User: The target is a MarR family transcriptional regulator from Pseudomonadota.

Target sequence: MTLTPNARKWQDSDARARTLRELVEMSMESKLAADALVALRQIIRATDMDGRQLAKQTGLTTSQLVVMQLLKRSPGLTITKLAERVSLRQATVTALIDKLESRSLVQRKRSDLDRRRVELYLTEEGSAMIEAAPTILQERFIVQFDQLEDWEQSFILAALQRVASMLDAGELDASPVLSVGALDRTEKHQPH

Starting minibinder: DDSSDDFSERFQRGSDAFVLRYNETGDFDSARRAFLREAGLDPDSPEAELWILAFILVFFFLNV

In silico complex, binder last:
């Protein structure tokens, strides 16, 4: 079967959708593209396996632990600010917080400055669990990444940013989560 | 661009569905399927794998 890399009959203006379809077509015809997709599947599987190990040791999902780590770094976030930070709806974040609070790992406190504001903090038990928890995949990656030579770090970062941009050909720069590379601070280079 | 808005909305719905299902069940595969259903993707397509990777990168690896 011959792939047609030119998808003219689709005529869609969504560059992200076209990019995804082009990758699918290439993977059916290209050994290098097929190997890239295998590597992507391996990353997905590693994330799943890490989450299973974490759950076995702590009873937490990786999503719950991510939230706890954010609260460790930024105590006192509101639900609204936390939802913005992780680019999820407030209802979704509320469900995460409810689960963590039910386990006494997170607590809600009213602000001393504004009693209508509810701030989120780790409890002593939550802090202890993070300190005792196994290093999650993200943290192991960061430790190994920091040990690489500068050129290797730059190569890997560029590759990850390029893959992410293939899926986000547009308006997601406003999301801090998708734009860890927004720390690239394009504002410094504005020609004004 | 309506297509750009469609991608963003589908990705958001998928992301929320993943996190909610994962929070409820602790089952990554069930959460992955919830993502794909809400994003309107065929779970057997190679395209689905790319969207799941994007979510993993965004939420689990780049959310620091």
């Amino acid at each position: 079967m011959t792939l047609t890399p030119n998808a003219r009959k689709w005529q869609d203006s969504d560059a992200r959708a076209r990019t995804l379809r082009e990758l699918v077509e290439m993977s059916m015809e290209s050994k290098l593209a097929a190997d890239a997709l295998v590597a992507l599947r391996q990353i997905i599987r590693a994330t799943d396996m890490d989450g299973r190990q974490l759950a076995k040791q702590t009873g937490l999902t990786t999503s719950q632990l991510v939230v706890m780590q954010l609260l460790k770094r930024s105590p006192g976030l509101t639900i609204t600010k936390l939802a913005e930070r992780v680019s999820l709806r407030q209802a979704t974040v509320t469900a995460l917080i409810d689960k963590l609070e039910s386990r006494s790992l997170v607590q809600r406190k009213r602000s001393d400055l504004d009693r209508r504001r509810v701030e989120l903090y780790l409890t002593e038990e939550g802090s202890a669990m993070i300190e005792a928890a196994p290093t999650i995949l993200q943290e192991r990656f960061i430790v190994q990444f920091d040990q690489l030579e500068d050129w290797e770090q730059s190569f890997i970062l560029a590759a990850l940013q390029r893959v992410a941009s293939m899926l986000d050909a547009g308006e997601l720069d406003a999301s801090p989560v998708l734009s860890v590379g927004a720390l690239d601070r394009t504002e410094k280079h504005q020609p004004h | 661009d309506d297509s750009s808005d469609d991608f963003s909305e589908r990705f958001q719905r998928g992301s929320d569905a993943f996190v909610l299902r994962y929070n409820e069940t602790g089952d990554f595969d069930s959460a992955r399927r919830a993502f794909l259903r809400e994003a309107g993707l065929d779970p057997d397509s190679p395209e689905a794998e790319l969207w799941i990777l994007a979510f993993i990168l965004v939420f689990f690896f780049l959310n620091v």

Expert: All structures and binding outcomes here are predicted from models of the complex, not measured.

User: What does Glu49Gly do in the binder's third helix?

Expert: It is strongly disfavored by the calculation, so the starting design remains the current lead. Glu49 lies against target Arg41 and forms a salt bridge with it, whereas the glycine design cannot be placed reliably. Glycine probably costs both side-chain contact and helix stability.

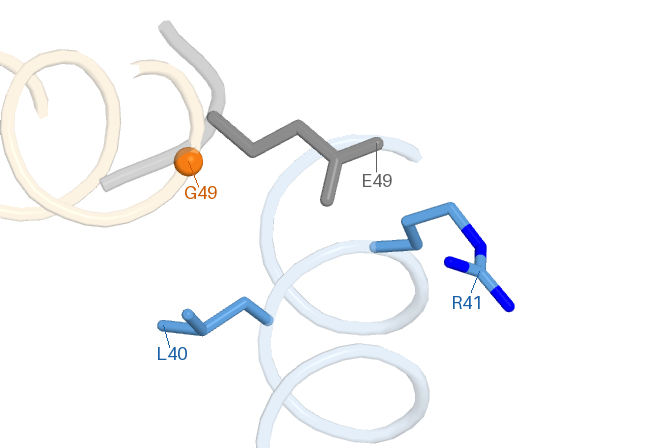
Glu49Gly near target Leu40 and Arg41, with the old side chain in gray, the new in orange and target residues in blue. Only one of the repeated predictions is pictured each time, with dashes for its possible hydrogen bonds; a bond that most other predictions lack is treated as absent in the text.

User: And Val58Lys, further along that helix?

Expert: Computed binding goes up, and this design becomes the current lead. Valine rests against target Val177, while lysine forms a salt bridge with target Asp168. Its length and positive charge likely help it reach a partner that valine cannot use.

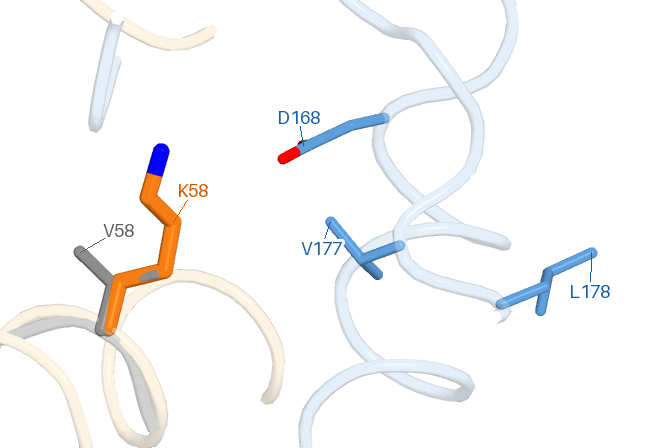
Val58Lys with target Asp168, Val177 and Leu178.

User: What about Phe7Tyr in the first helix?

Expert: Predicted binding is essentially unchanged, and the lead stays. Tyrosine keeps phenylalanine's contact with target Asp168 and adds a hydrogen bond to the target's Leu167 backbone. Binder Phe28 meanwhile loses target Thr47, which may offset the gain.

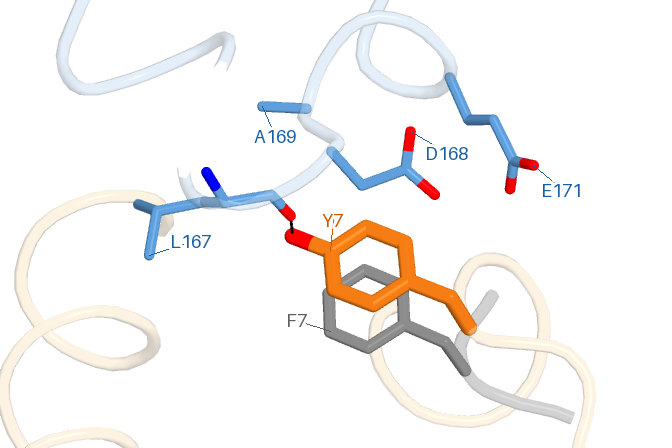
Phe7Tyr with target Leu167, Asp168 and Glu171.

User: How does Leu62Met fare, at the end of the third helix?

Expert: It outperforms the lead in silico and replaces it. Leucine only grazes target Leu157, Leu160 and Gln161, and methionine has no lasting partner, so the benefit seems indirect. Binder Phe61 gains contact with target Gln138, and the backbone of binder Asn63 hydrogen-bonds to target Arg73, although some contacts with target Ile44 and Thr47 disappear.

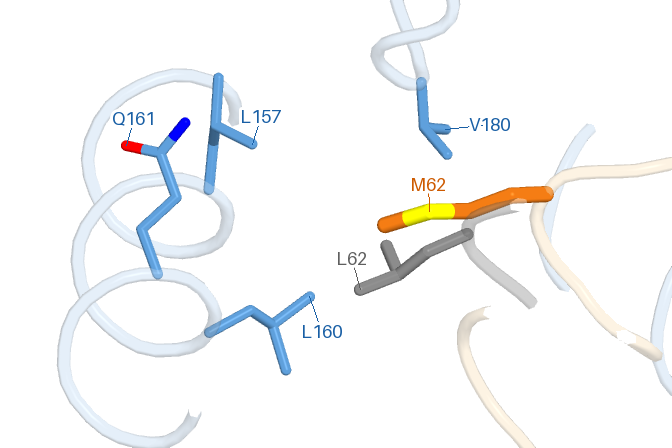
Leu62Met with target Leu157, Leu160 and Gln161.

User: What happens with Ser30Glu in the second helix?

Expert: The calculation is indifferent, so it is not kept. Neither residue engages the target consistently, which probably leaves the added charge little to act on.

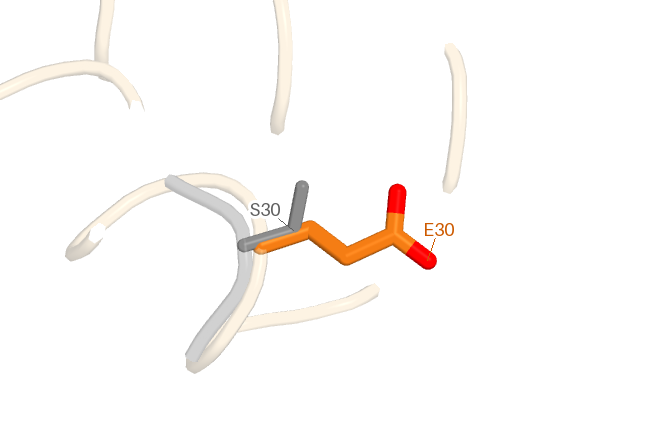
Ser30Glu, with no target residue close enough to draw.

User: And Ser8Thr/Tyr22Leu/Glu49Leu/Phe60Trp together?

Expert: Computed binding holds level, and the lead is unchanged. Thr8 drops a faint contact with target Glu171. Leu22 keeps target Thr61 but loses Thr62, and Trp60 keeps target Gln138 but loses Thr62 and Ser63. Leu49 gives up the salt bridge yet lies against target Arg41 and Ile44. Individual effects could cancel, but that salt bridge appears dispensable when a helix-friendly side chain fills the space.

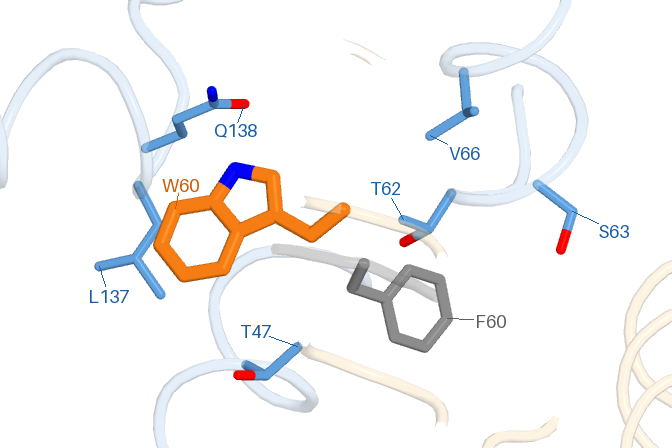
Phe60Trp with target Thr62, Ser63 and Gln138.

User: What about Asn23Asp/Arg37Glu/Trp51Phe/Val64Gln?

Expert: This design is predicted to diminish binding sharply and is set aside. In the first helix, Asn23 hydrogen-bonds to target Gln64 and the target's Ala95 backbone. Aspartate keeps the former and adds a salt bridge to target Lys99, but loses the latter, presumably because its side chain cannot donate a hydrogen bond.

At the binder's tip, Gln64 loses valine's contact with target Gln138 and only skims target Glu84, Arg85 and Ser87. Phe51 loses a faint contact with target Leu167, and position 37 stays clear of the target. No single substitution can be blamed.

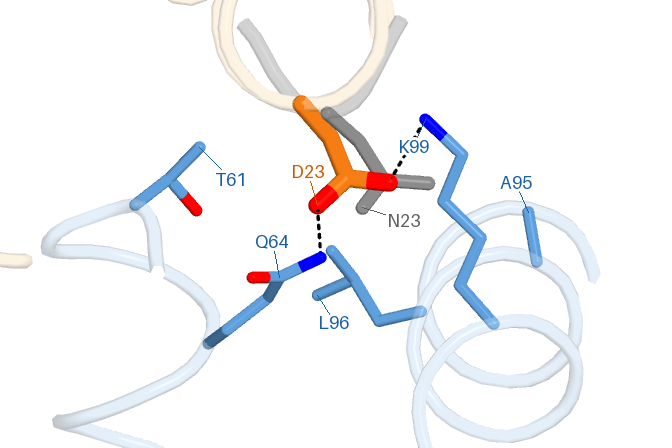
Asn23Asp with target Gln64, Ala95, Leu96 and Lys99.

User: Does Ser8Ala matter in the first helix?

Expert: It makes no real difference in silico, and the lead stands. Serine only brushes target Glu171 and alanine has no regular partner, suggesting the hydroxyl contributes little.

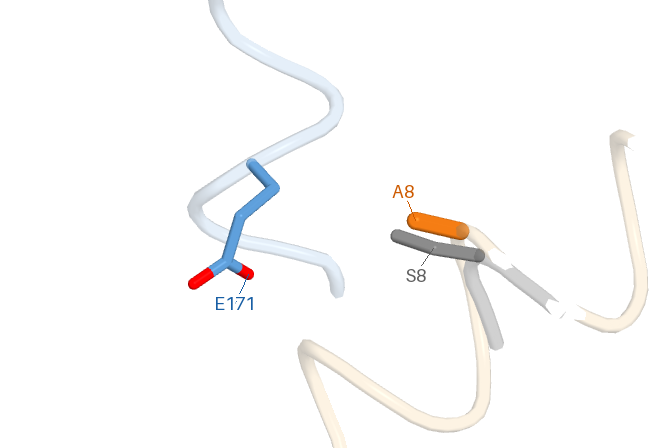
Ser8Ala with target Glu171.

User: How about Ser3Asp/Asn23Asp/Ala54Val/Met62Ile?

Expert: The combination is expected to reduce affinity and is dropped. Asp23 again trades the bond to target Ala95 for a salt bridge with target Lys99. Position 54 shifts from target Leu172 to Leu167, Asp3 loses a light touch on target Asp168, and Ile62 grazes target Arg85 and Val86. Asp23 is a recurring suspect, though neither design isolates it.

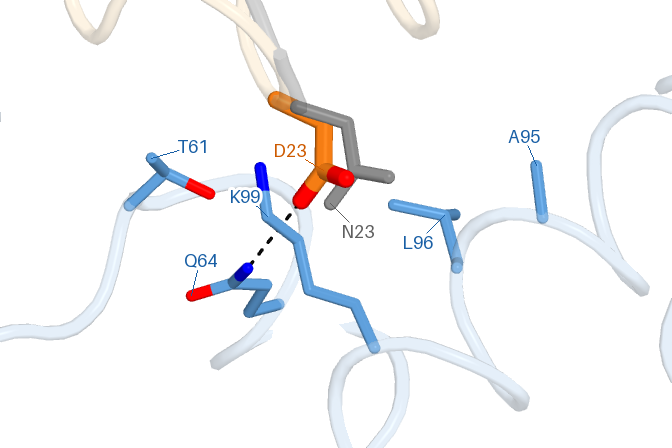
Asn23Asp with target Gln64, Ala95 and Lys99.

User: What does Ile52Leu do in the third helix?

Expert: Predicted affinity stays about the same, so isoleucine remains. Both isomers sit against target Ile44, which seems to accept either shape. Binder Phe28 and Phe60 regain target Thr47 without evident benefit.

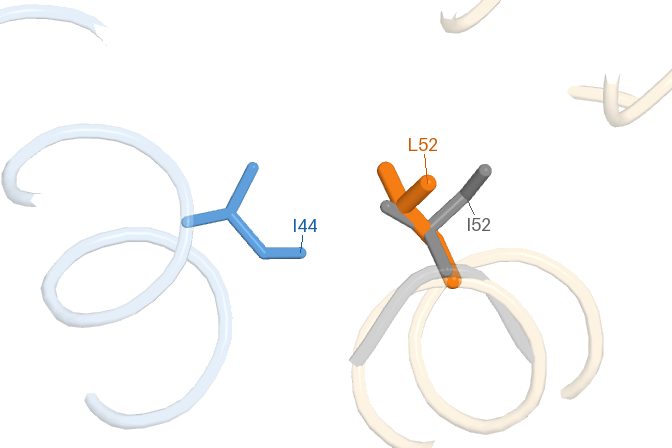
Ile52Leu with target Ile44.

User: And Phe7Pro/Ser8Ala/Glu49Leu/Ile52Phe?

Expert: This design is favored by the calculation and becomes the current lead. Leu49 exchanges the salt bridge for contact with target Leu37 while still lying along Arg41, and Phe52 covers target Ile44 as isoleucine did. Pro7 gives up phenylalanine's contacts around target Leu167 to Glu171 and, like Ala8, only skims the target.

Binder Leu53 gains target Ile44 and binder Phe60 gains target Thr47, while binder Leu50 and Ile56 lose target Leu40 and Ile44, respectively. A better nonpolar fit along this target helix is plausible, but the credit belongs to the set.

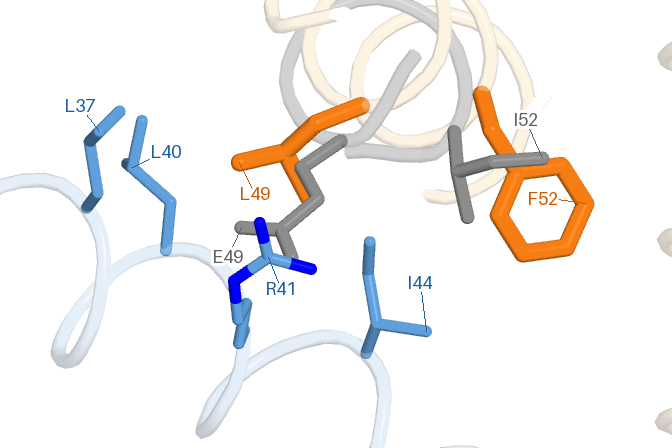
Glu49Leu and Ile52Phe with target Leu37, Leu40, Arg41 and Ile44.

User: What about Ser15Ile in the first helix?

Expert: Computed binding goes down, so serine stays. It lightly touches target Leu88, and isoleucine adds only a marginal contact with target Ser87. Binder Phe59 loses target Val86 and binder Phe60 loses target Ser63, suggesting the branched side chain disturbs nearby packing.

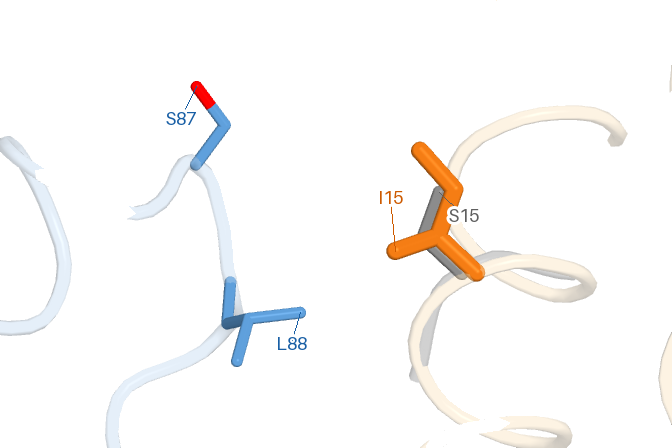
Ser15Ile with target Ser87 and Leu88.

User: How does Asn23Phe compare?

Expert: It underperforms badly in silico and is not adopted. The ring lies against target Gln64, Leu96 and Lys99, but asparagine's hydrogen bonds to target Gln64 and Ala95 are gone. Since this substitution stands alone, it is good evidence that the site prefers a compact polar amide to nonpolar bulk.

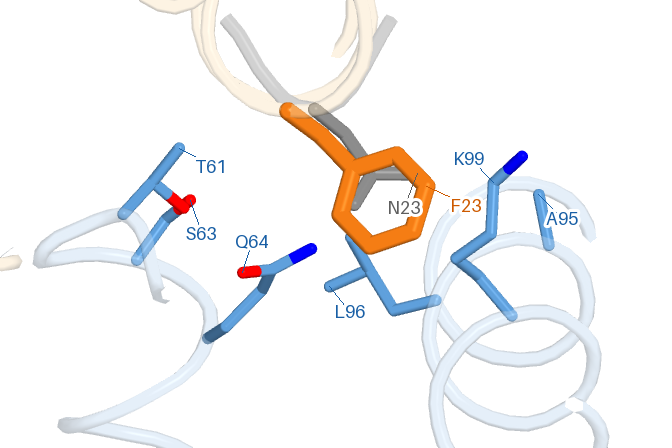
Asn23Phe with target Gln64, Ala95, Leu96 and Lys99.

User: And Leu20Asn/Asn23Pro/Glu24Arg/Leu57Met?

Expert: These are expected to reduce affinity greatly, and the lead holds. No reliable binding arrangement emerges. In the lead, Leu20 rests on target Thr92 and Asn23 makes its hydrogen bonds, while Glu24 and Leu57 just reach target Lys99 and Val177, respectively. Proline probably disrupts the first helix as well as removing the amide, but its share cannot be separated.

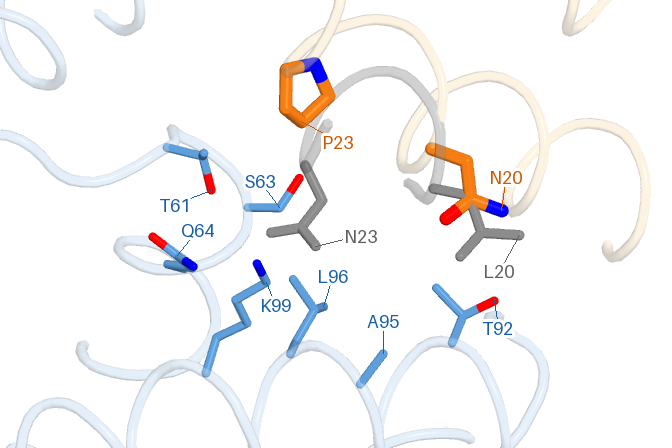
Asn23Pro and Leu20Asn with target Gln64, Thr92, Ala95 and Lys99.

User: What does Trp51Phe do by itself, in the third helix?

Expert: It is predicted to diminish binding, so tryptophan stays. Neither ring has a consistent target partner, and a like-charge pairing of binder Asp29 with target Asp48 even disappears. The contacts do not explain the result, though tryptophan may support the binder's fold.

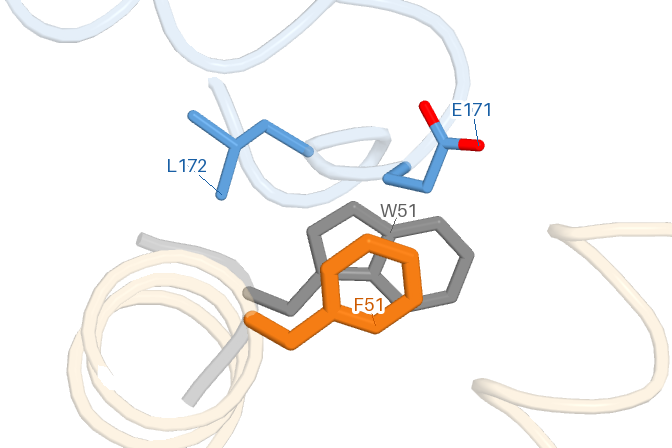
Trp51Phe with target Glu171 and Leu172.

User: Which design is best overall, and what does this target want?

Expert: The best carries Phe7Pro/Ser8Ala/Glu49Leu/Ile52Phe/Val58Lys/Leu62Met. Its computed binding is far better than the start's, with a confidently modeled interface.

Final sequence: DDSSDDPAERFQRGSDAFVLRYNETGDFDSARRAFLREAGLDPDSPEALLWFLAFILKFFFMNV

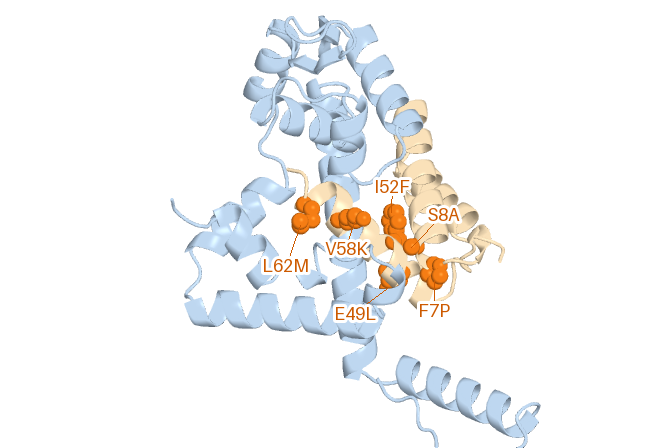
The final complex, with the target pale blue, the binder pale orange and side chains that differ from the start as orange spheres.

The predictions favor a polar anchor on the binder's first helix. Asn23 bonds to target Gln64 and Ala95, Asp16 to target Arg89 and Thr92, and Gln12 to the target's Ser87 backbone, though only Asn23 is tested by substitution.

They also favor a broad nonpolar face. Binder Phe28, Leu49, Phe52, Leu53 and Ile56 cover the target helix from Leu37 to Asp48, while binder Phe59, Phe60 and Phe61 meet target Leu88, Thr62 and Gln138, respectively. Position 58 prefers lysine to valine, though in the final model it hydrogen-bonds to target Ser87 instead of pairing with Asp168. Methionine at 62 and tryptophan at 51 seem to help indirectly.

The calculations argue against glycine at 49, isoleucine at 15, phenylalanine at 51, and replacing Asn23, most clearly with an aromatic ring.